# Antibody Fv design against a bacterial MoaD/ThiS family protein

Target, a bacterial MoaD/ThiS family protein: MNDTVDQTVEVKVELFGRARIAADRREVTVVVPNRAGARDVAAALLESCPELEGLAVLEDGSGLLESYTLNLNGTTFIGESPVPIEPGDTLLLFSSQAGG

Starting Fv, numbered sequentially along each chain: VH: DVQLQESGPSLVKPSQTLSLTCSVTGDPSLIDHLSWIRKFPGNRLEYMGYVLSSGVTIYNPSLKSRISITRDTSKNQYYLDLNSVTTEDTATYYCANDDLDYWGQGTLVTVSA VL: DIVLTQSPATLSVTPGNSVSLSCRASQSVYENLHWYQQKSHESPRLLIKYTSTLESGIPSRFSGSGSGTDFTLSINSVETEDFGMYFCQQDEYLPPTFGGGTKLEIK

Here is the predicted structure of the unmutated complex.
């Protein structure tokens, strides 16, 4: 038995701001690769929560809109480079401040 | 219905750790995530941070090096620790749910030598 | 951080008159702007959520309007129990932030 059963994991995504309103819920559960980047999470979000299309997730599911940020467990920003995702992890999806 | 109640010392000396407890009674299912907010003299409110139902914390960056929010789900209690306090940390401290529609009574903490 | 600027800082009014309180955001917070009342020796109380939605139990003389960067809390026919502090708060961006408040006091 290898360490990564089927190479996917269920993970919770906490929603903030407009994403929470659009989804009408505080969190969604998605299935992602056990090494996932922002594009993987965006595709999984669109599958589980189509209300985010055109808001947090690009209409074709290819990624997040630039104004959105994805964070793992409050400690690690998730960009294009995949990071390990473990059972019990929490992803945070929130708006980035424009001009920073 | 749910009720939130802050408790802890009212006086803390500079350089010490300020430690507060938020106790939740009534229907704890109405509290999904718990927030800490403080109100300074002069009526300025500051969102300090919160802890999610998963245990993940999100802190105001202005406090990140000094703040810790934790919980004990078996007791329906949430904890705030603020390290290395100064007189500028004198404020009324509140706990609230993440929608900020249920608030505790608030507790005044004075930081003074 | 998103700065919310409330004006005026103090508003003196005779009971029975109507008032409007302003909150301006440093960048768009869309509709994610909420209003709170805090009377002396009490905790903040949510009045209006998401710009214009009246919280359950709040009198209909309170209303909210605006969008983006400019928001208004209106109180039609102020009553004596309405005096106190009023704060706006945004939660579109982390960390959530509060305005500096408007004190509503008897003229």
């Amino acid at each position: 038995m290898n360490d990564t059963v089927d190479q996917t994991v269920e993970v919770k995504v906490e929603l903030f701001g407009r994403a929470r309103i659009a989804a009408d819920r505080r969190e969604v559960t998605v299935v992602v690769p056990n090494r996932a980047g922002a594009r993987d999470v965006a595709a999984a979000l669109l599958e589980s929560c189509p209300e985010l299309e055109g808001l947090a997730v690009l209409e074709d599911g290819s990624g997040l809109l630039e104004s959105y940020t994805l964070n793992l467990n409050g400690t690690t920003f998730i960009g294009e480079s995949p990071v390990p995702i473990e059972p019990g992890d929490t992803l945070l999806l929130f708006s980035s401040q424009a001009g920073g | 219905d749910v009720q939130l109640q802050e408790s802890g010392p009212s006086l803390v000396k500079p350089s010490q750790t300020l430690s507060l407890t938020c106790s939740v009674t009534g229907d704890p299912s109405l509290i999904d995530h718990l927030s800490w907010i403080r109100k300074f003299p002069g009526n300025r409110l500051e969102y300090m941070g919160y802890v999610l139902s998963s245990g993940v914390t999100i802190y105001n960056p202005s406090l990140k090096s000094r703040i810790s929010i934790t919980r004990d789900t078996s007791k329906n209690q949430y904890y705030l620790d603020l390290n290395s306090v100064t007189t500028e940390d004198t404020a009324t401290y509140y706990c609230a749910n993440d929608d900020l529609d249920y608030w505790g009574q608030g507790t005044l903490v004075t930081v003074s030598a | 951080d998103i700065v919310l600027t409330q004006s005026p800082a103090t508003l003196s009014v005779t009971p029975g008159n109507s008032v409007s309180l302003s909150c301006r955001a440093s960048q768009s917070v869309y509709e994610n702007l909420h209003w709170y009342q805090q009377k002396s020796h009490e905790s903040p109380r949510l009045l209006i959520k998401y710009t214009s939605t009246l919280e359950s139990g709040i009198p209909s003389r309170f209303s909210g309007s605006g969008s983006g960067t400019d928001f208004t809390l209106s109180i039609n026919s102020v009553e004596t129990e309405d005096f106190g502090m009023y704060f706006c708060q945004q939660d579109e961006y982390l960390p959530p932030t509060f305005g500096g408040g408007t004190k509503l006091e008897i003229k």

All structures here were predicted, and every effect on binding is a model's judgment of the interface, not a measurement.

## Round 1: heavy-chain Tyr50Phe and Ile58Tyr

These two CDR-H2 mutations were predicted to be advantageous, and the pair became the reference. Phe50 lay against the target's Phe16, as tyrosine had. Position 58 traded contacts with the target's Phe16 and Leu92 for one with Phe94, while heavy-chain Val56 picked up Leu92. Hydrogen bonds from heavy-chain Ser54 to target Thr90 and from light-chain Glu92 to target Ser95 disappeared. Better coverage of this hydrophobic strand surface may have outweighed them, though neither mutation can be credited alone.

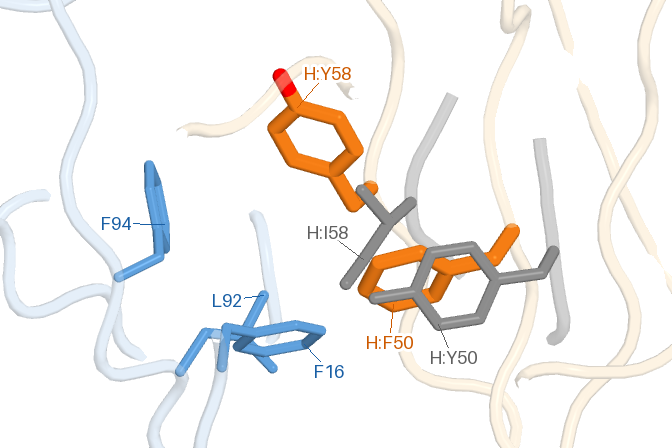
Heavy-chain Ile58Tyr and Tyr50Phe beside target Phe16, Leu92 and Phe94, with old side chains gray, new ones orange and target residues blue. Here and below, any dashes link polar atoms that lie close in one sampled model; the description keeps to bonds found in a majority of the models.

## Round 2: heavy-chain Val56Thr and Asp99Thr

With threonine at both positions, the design ranked worse than the reference. In CDR-H2, Thr56 still met the target's Asn73 but exchanged Leu92 for Thr90. In CDR-H3, Thr99 lost the salt bridge to target Arg26, although heavy-chain Asp32 formed one instead. Either the weaker hydrophobic contact or the missing charge could have been responsible.

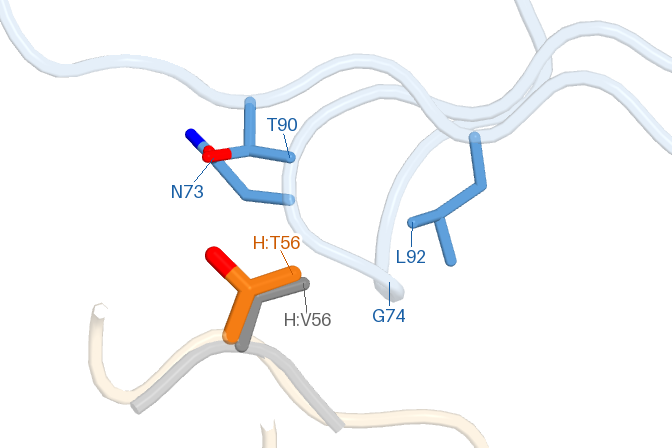
Heavy-chain Val56Thr with target Asn73, Gly74, Thr90 and Leu92.

## Round 3: heavy-chain Phe50Arg and Thr57Ser

Predicted affinity fell sharply with this CDR-H2 pair. The model could no longer place the antibody reliably, so no new contacts could be read. Phe50 had rested on the target's Phe16, whereas Thr57 had only grazed its Gly74 and Leu92. A charge forced against a hydrophobic surface is a plausible cause, but it was not tested alone.

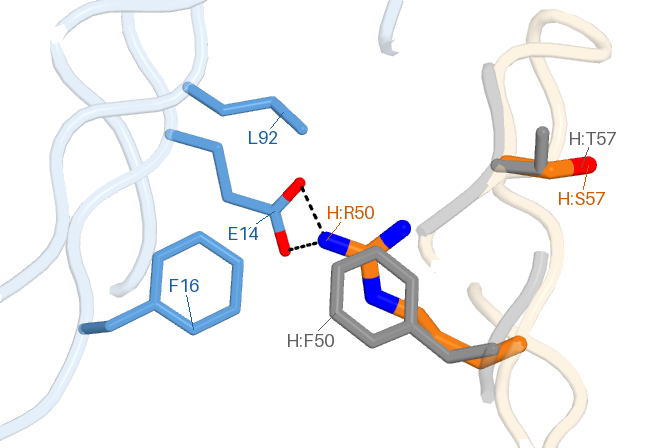
Heavy-chain Phe50Arg and Thr57Ser with target Glu14, Phe16 and Leu92.

## Round 4: heavy-chain Val56Trp

Tryptophan at this CDR-H2 position was predicted to be severely damaging. Valine had fitted against the target's Asn73 and Leu92, and the mutant gave no trustworthy binding arrangement. The much larger indole probably lacked room.

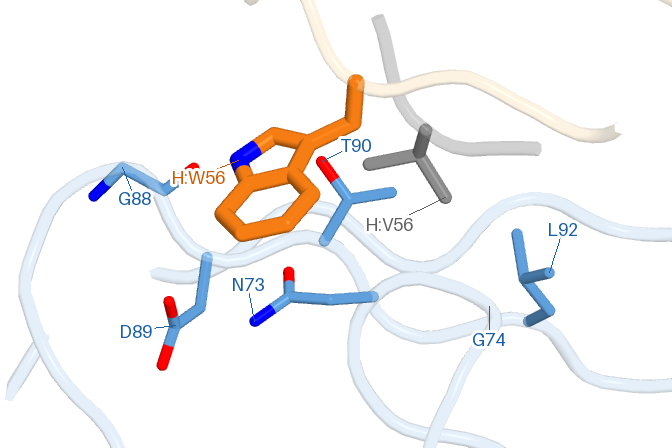
Heavy-chain Val56Trp with target Asn73, Gly74, Gly88, Asp89, Thr90 and Leu92.

## Round 5: heavy-chain Phe50Leu and light-chain Tyr50Asn

By the model, this double mutant was less likely to bind. Heavy-chain Leu50 only brushed the target's Phe16, and Asn50 in CDR-L2 scarcely reached the target's helical Ile21. Both contacts had been firm with aromatic rings, suggesting that the smaller side chains left hydrophobic surface poorly covered.

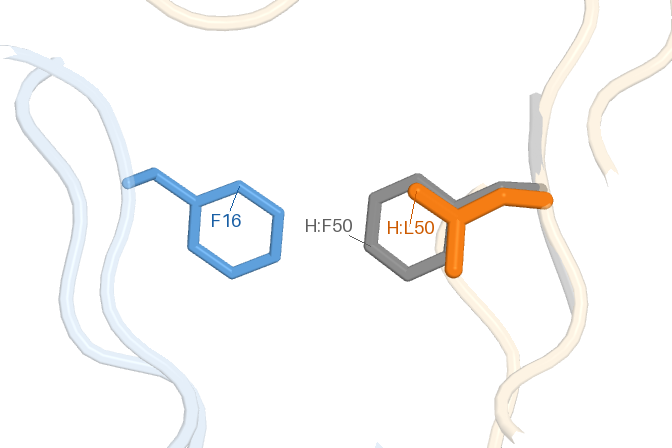
Heavy-chain Phe50Leu with target Phe16.

## Round 6: light-chain Tyr50Ala and Leu94Lys

This combination also ranked worse than the reference. Ala50 lost the target's Ile21, which light-chain Asn32 contacted instead. In CDR-L3, Lys94 kept leucine's contacts with target Phe16 and Phe94 and its backbone hydrogen bond to Ser95. The cost may have come from removing the tyrosine ring, from putting a charge beside two phenylalanines, or from both.

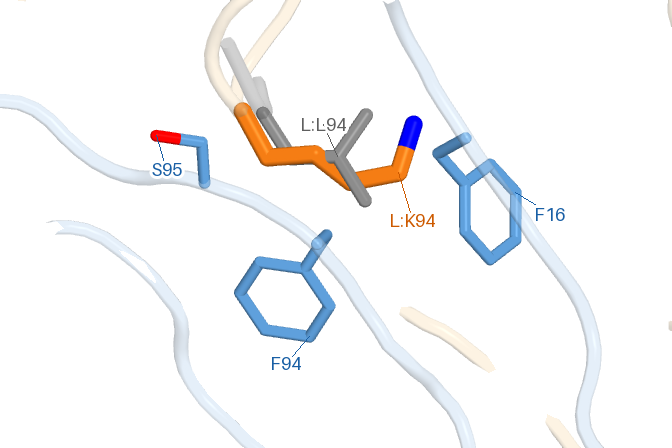
Light-chain Leu94Lys with target Phe16, Phe94 and Ser95.

## Round 7: heavy-chain Asp32Lys and Phe50Tyr

Together these mutations made binding far less likely in the model, which settled on no dependable complex. Asp32 in CDR-H1 had sat near the target's like-charged Glu14, so lysine might have seemed a natural partner. However, the target's Arg26 was also within reach and could have repelled it. Tyr50 had contacted target Phe16 in the starting design, which casts more suspicion on the lysine without isolating it.

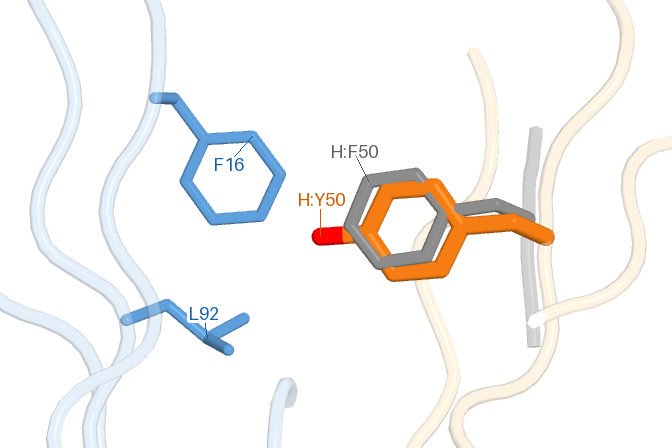
Heavy-chain Phe50Tyr with target Phe16 and Leu92.

## Round 8: light-chain Tyr93Ser

This CDR-L3 mutation was predicted to be tolerated, and the reference stayed as it was. Tyrosine had lain along the target's Ser95 and Ser96, which serine touched only lightly. The ring apparently contributed little against these small polar residues.

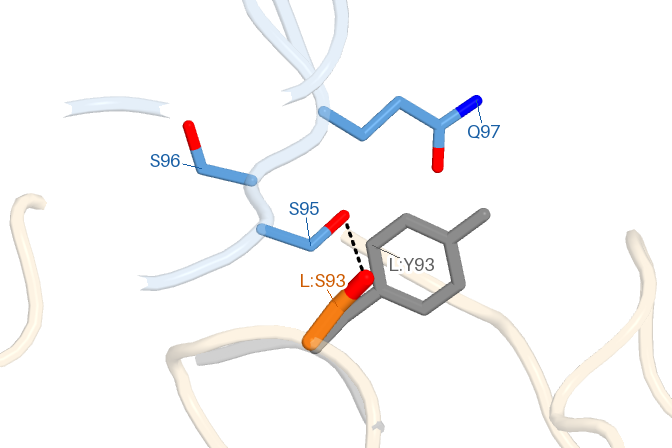
Light-chain Tyr93Ser with target Ser95, Ser96 and Gln97.

## Round 9: light-chain Tyr30Phe

Predicted affinity held about level with phenylalanine at this CDR-L1 position, so the mutation was not kept. Both rings lay against the target's helical Arg18. An aromatic face can favor arginine through stacking and cation–π attraction, and the hydroxyl seemed dispensable.

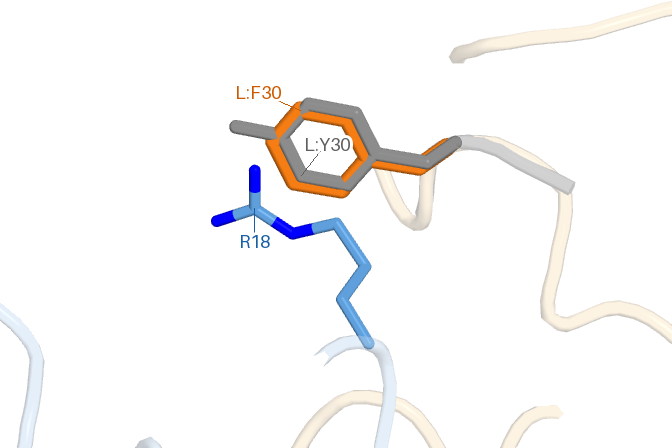
Light-chain Tyr30Phe with target Arg18.

## Round 10: light-chain Tyr30Arg

Arginine at the same position ranked far worse. The ring that had covered the target's Arg18 was gone, and the model found no convincing placement for the antibody. Losing the aromatic contact while bringing two positive charges together was the likely cause.

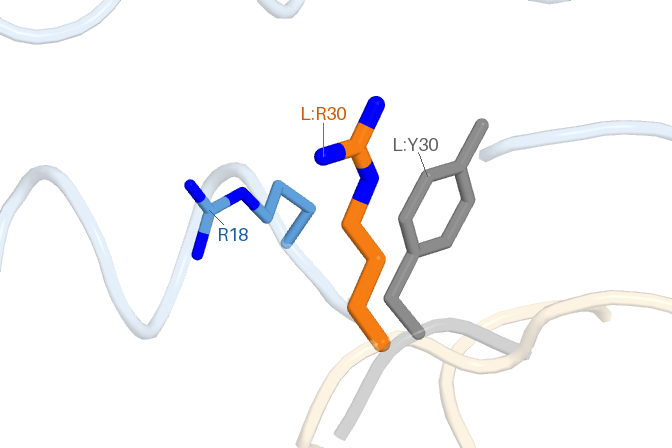
Light-chain Tyr30Arg with target Arg18.

## Round 11: light-chain Asn32Ser

Predicted affinity fell with this CDR-L1 mutation. Asparagine had sat snugly against the target's Gly17, while serine made only glancing contact with Gly17, Arg18 and Ile21. Light-chain Glu92 gained a contact with that glycine, evidently without compensating. Glycine has no side chain, so serine may have been too short to fill the space above it.

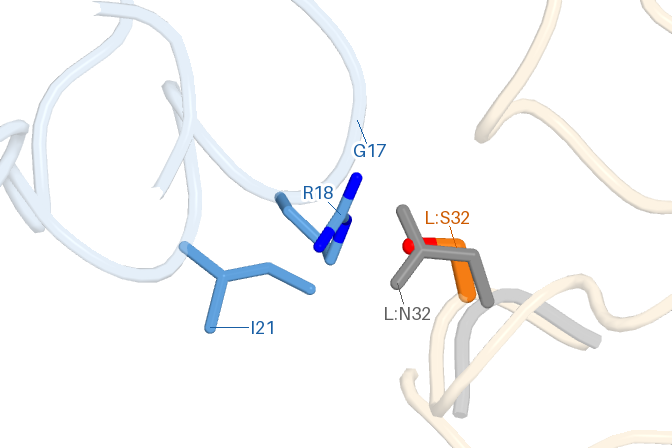
Light-chain Asn32Ser with target Gly17, Arg18 and Ile21.

## Round 12: heavy-chain Asp98Trp

This CDR-H3 substitution was predicted to be neutral and was not carried forward. Trp98 gave up the salt bridge to the target's Arg26 and leaned on its Phe16, as did heavy-chain His33. Heavy-chain Asp99 also lost Arg26, but heavy-chain Asp32 now paired with both target Arg20 and Arg26. The new packing and rearranged salt bridges seemed to balance the losses.

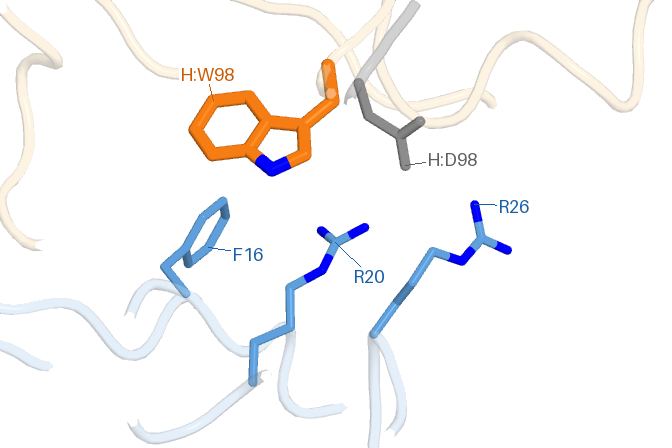
Heavy-chain Asp98Trp with target Phe16, Arg20 and Arg26.

## Round 13: heavy-chain Thr57Pro

Proline at this CDR-H2 position ranked better and entered the reference. Like threonine, it only skimmed the target's Gly74 and Leu92, adding a faint contact with Asn73. Light-chain Asn32 meanwhile lost its close fit to target Gly17. These contacts did not explain the gain, though proline may have stiffened the loop in a useful shape.

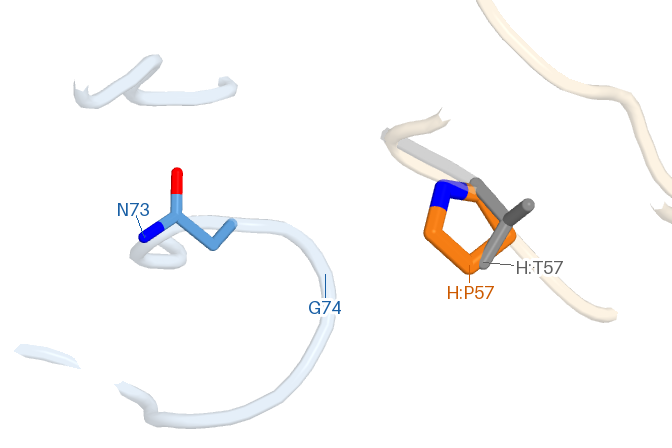
Heavy-chain Thr57Pro with target Asn73 and Gly74.

## Round 14: light-chain Asn32Leu and Leu33Phe

Predicted affinity rose with these CDR-L1 mutations, and both joined the reference. Asn32 had been only loosely touching the target's Gly17, Arg18 and Ile21, whereas Leu32 fitted closely against the first two. A medium-sized nonpolar side chain plausibly suited the exposed glycine and the aliphatic stem of the arginine. Position 33 had no stable target contact before or after, but an indirect contribution could not be excluded.

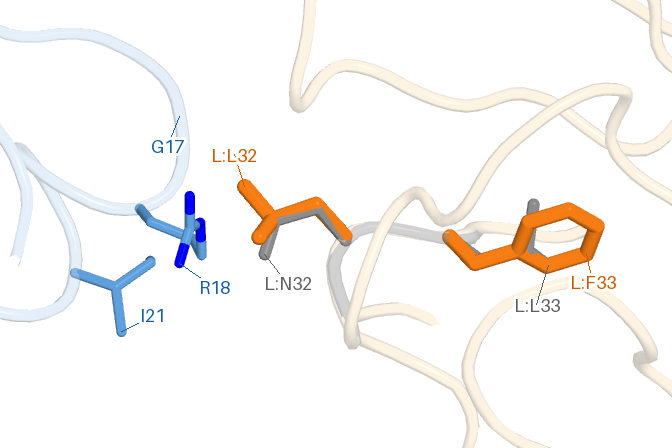
Light-chain Asn32Leu and Leu33Phe with target Gly17, Arg18 and Ile21.

## Round 15: light-chain Glu31Trp and Leu32Tyr

This CDR-L1 pair was predicted to be strongly damaging. Glu31 had made no lasting target contact, and Trp31 just grazed the target's Arg18. Tyr32 kept leucine's contacts, reached target Ile21 and hydrogen-bonded to the Gly17 backbone, while light-chain Tyr93 lost target Gln97. The contacts offered little explanation for so large a drop. Crowding by two bulky rings, or loss of a negative charge near the arginine, may have played a part.

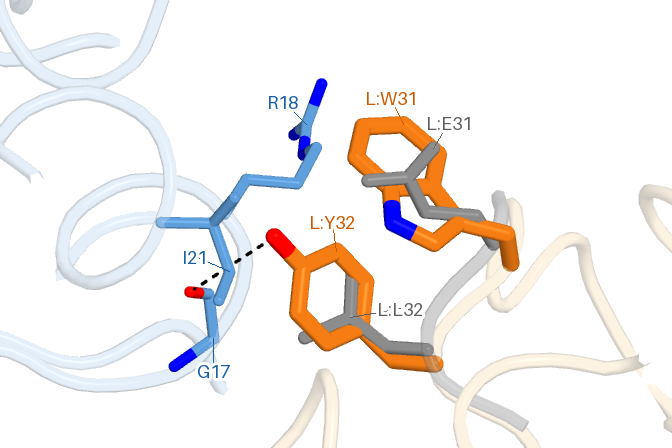
Light-chain Leu32Tyr and Glu31Trp with target Gly17, Arg18 and Ile21.

## Round 16: heavy-chain Phe50Trp

By the model, tryptophan here made the antibody less likely to bind. It retained the target's Phe16 and added Leu92, and light-chain Leu32 reached target Ile21. However, light-chain Leu94 lost its contact with Phe16. The larger ring may have disturbed the way the two chains shared that residue.

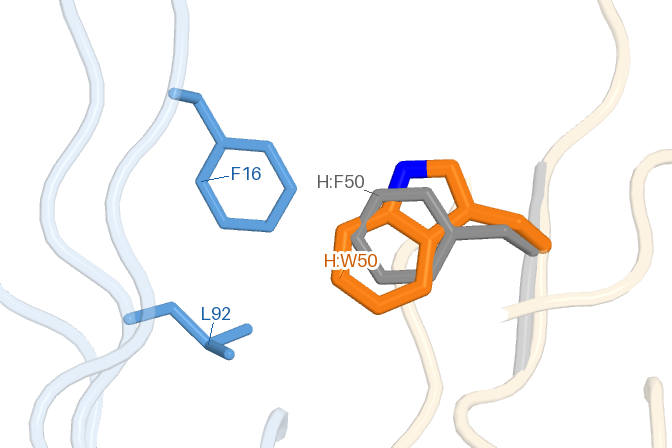
Heavy-chain Phe50Trp with target Phe16 and Leu92.

## Round 17: light-chain Tyr30Asp and Leu94Val

These mutations ranked far worse than the reference. Asp30 stayed against the target's Arg18, replacing tyrosine's hydrogen bond with a salt bridge, but light-chain Glu92 lost its hydrogen bond to that arginine's backbone. The shorter Val94 kept target Phe94 and the Ser95 backbone bond but no longer reached Phe16. Heavy-chain Phe50 gained target Phe94, and light-chain Leu32 gained target Ile21. These additions apparently could not offset the missing ring, the thinner cover on Phe16, or both.

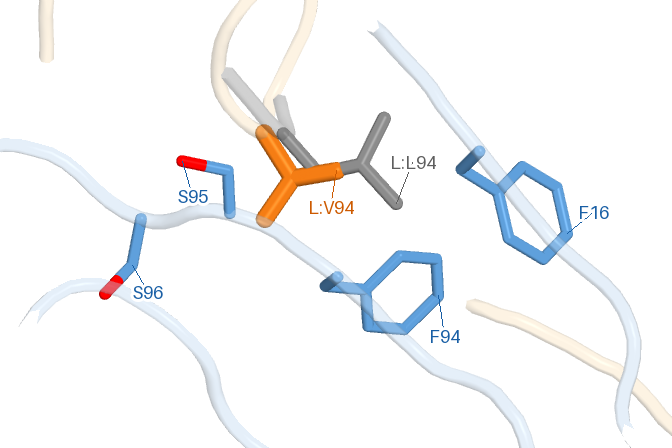
Light-chain Leu94Val with target Phe16, Phe94, Ser95 and Ser96.

## Final design and what the target favors

The best design was the reference from round 14: VH: DVQLQESGPSLVKPSQTLSLTCSVTGDPSLIDHLSWIRKFPGNRLEYMGFVLSSGVPYYNPSLKSRISITRDTSKNQYYLDLNSVTTEDTATYYCANDDLDYWGQGTLVTVSA VL: DIVLTQSPATLSVTPGNSVSLSCRASQSVYELFHWYQQKSHESPRLLIKYTSTLESGIPSRFSGSGSGTDFTLSINSVETEDFGMYFCQQDEYLPPTFGGGTKLEIK

It carried heavy-chain Tyr50Phe, Thr57Pro and Ile58Tyr with light-chain Asn32Leu and Leu33Phe. It ranked far better than the start, and its interface was predicted with confidence.

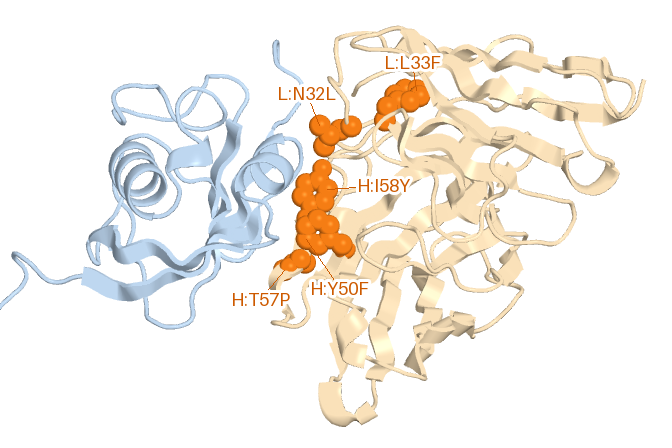
The whole final complex, with the target pale blue, the binder pale orange and side chains that differ from the start as orange spheres.

The predictions favored closely fitted hydrophobic cover over the target's Phe16, Leu92 and Phe94. This came from heavy-chain Phe50, Val56 and Tyr58 and from light-chain Leu94, which also hydrogen-bonded to the target's Ser95 backbone. Proline was preferred to threonine at heavy-chain 57, despite little direct contact.

Around the target's Gly17, Arg18 and Ile21, the model favored an aromatic ring at light-chain 30, a medium-sized side chain such as leucine at 32, and tyrosine at 50. Light-chain Glu92 held Arg18 through a salt bridge and a hydrogen bond to its backbone. The target's Arg20 and Arg26 were met by heavy-chain Asp98 and Asp99, although Asp98 proved replaceable when heavy-chain Asp32 took over. Light-chain 93 also tolerated a small residue.

The predictions argued most clearly against tryptophan at heavy-chain 50 or 56, arginine at light-chain 30 and serine at light-chain 32. Paired mutations further cautioned against positive charge at heavy-chain 32 or 50 and against shrinking the side chains that covered the target's Phe16 and Ile21. Overall, the model favored well-sized nonpolar and aromatic side chains, and an added hydrogen bond or salt bridge did not guarantee a better design.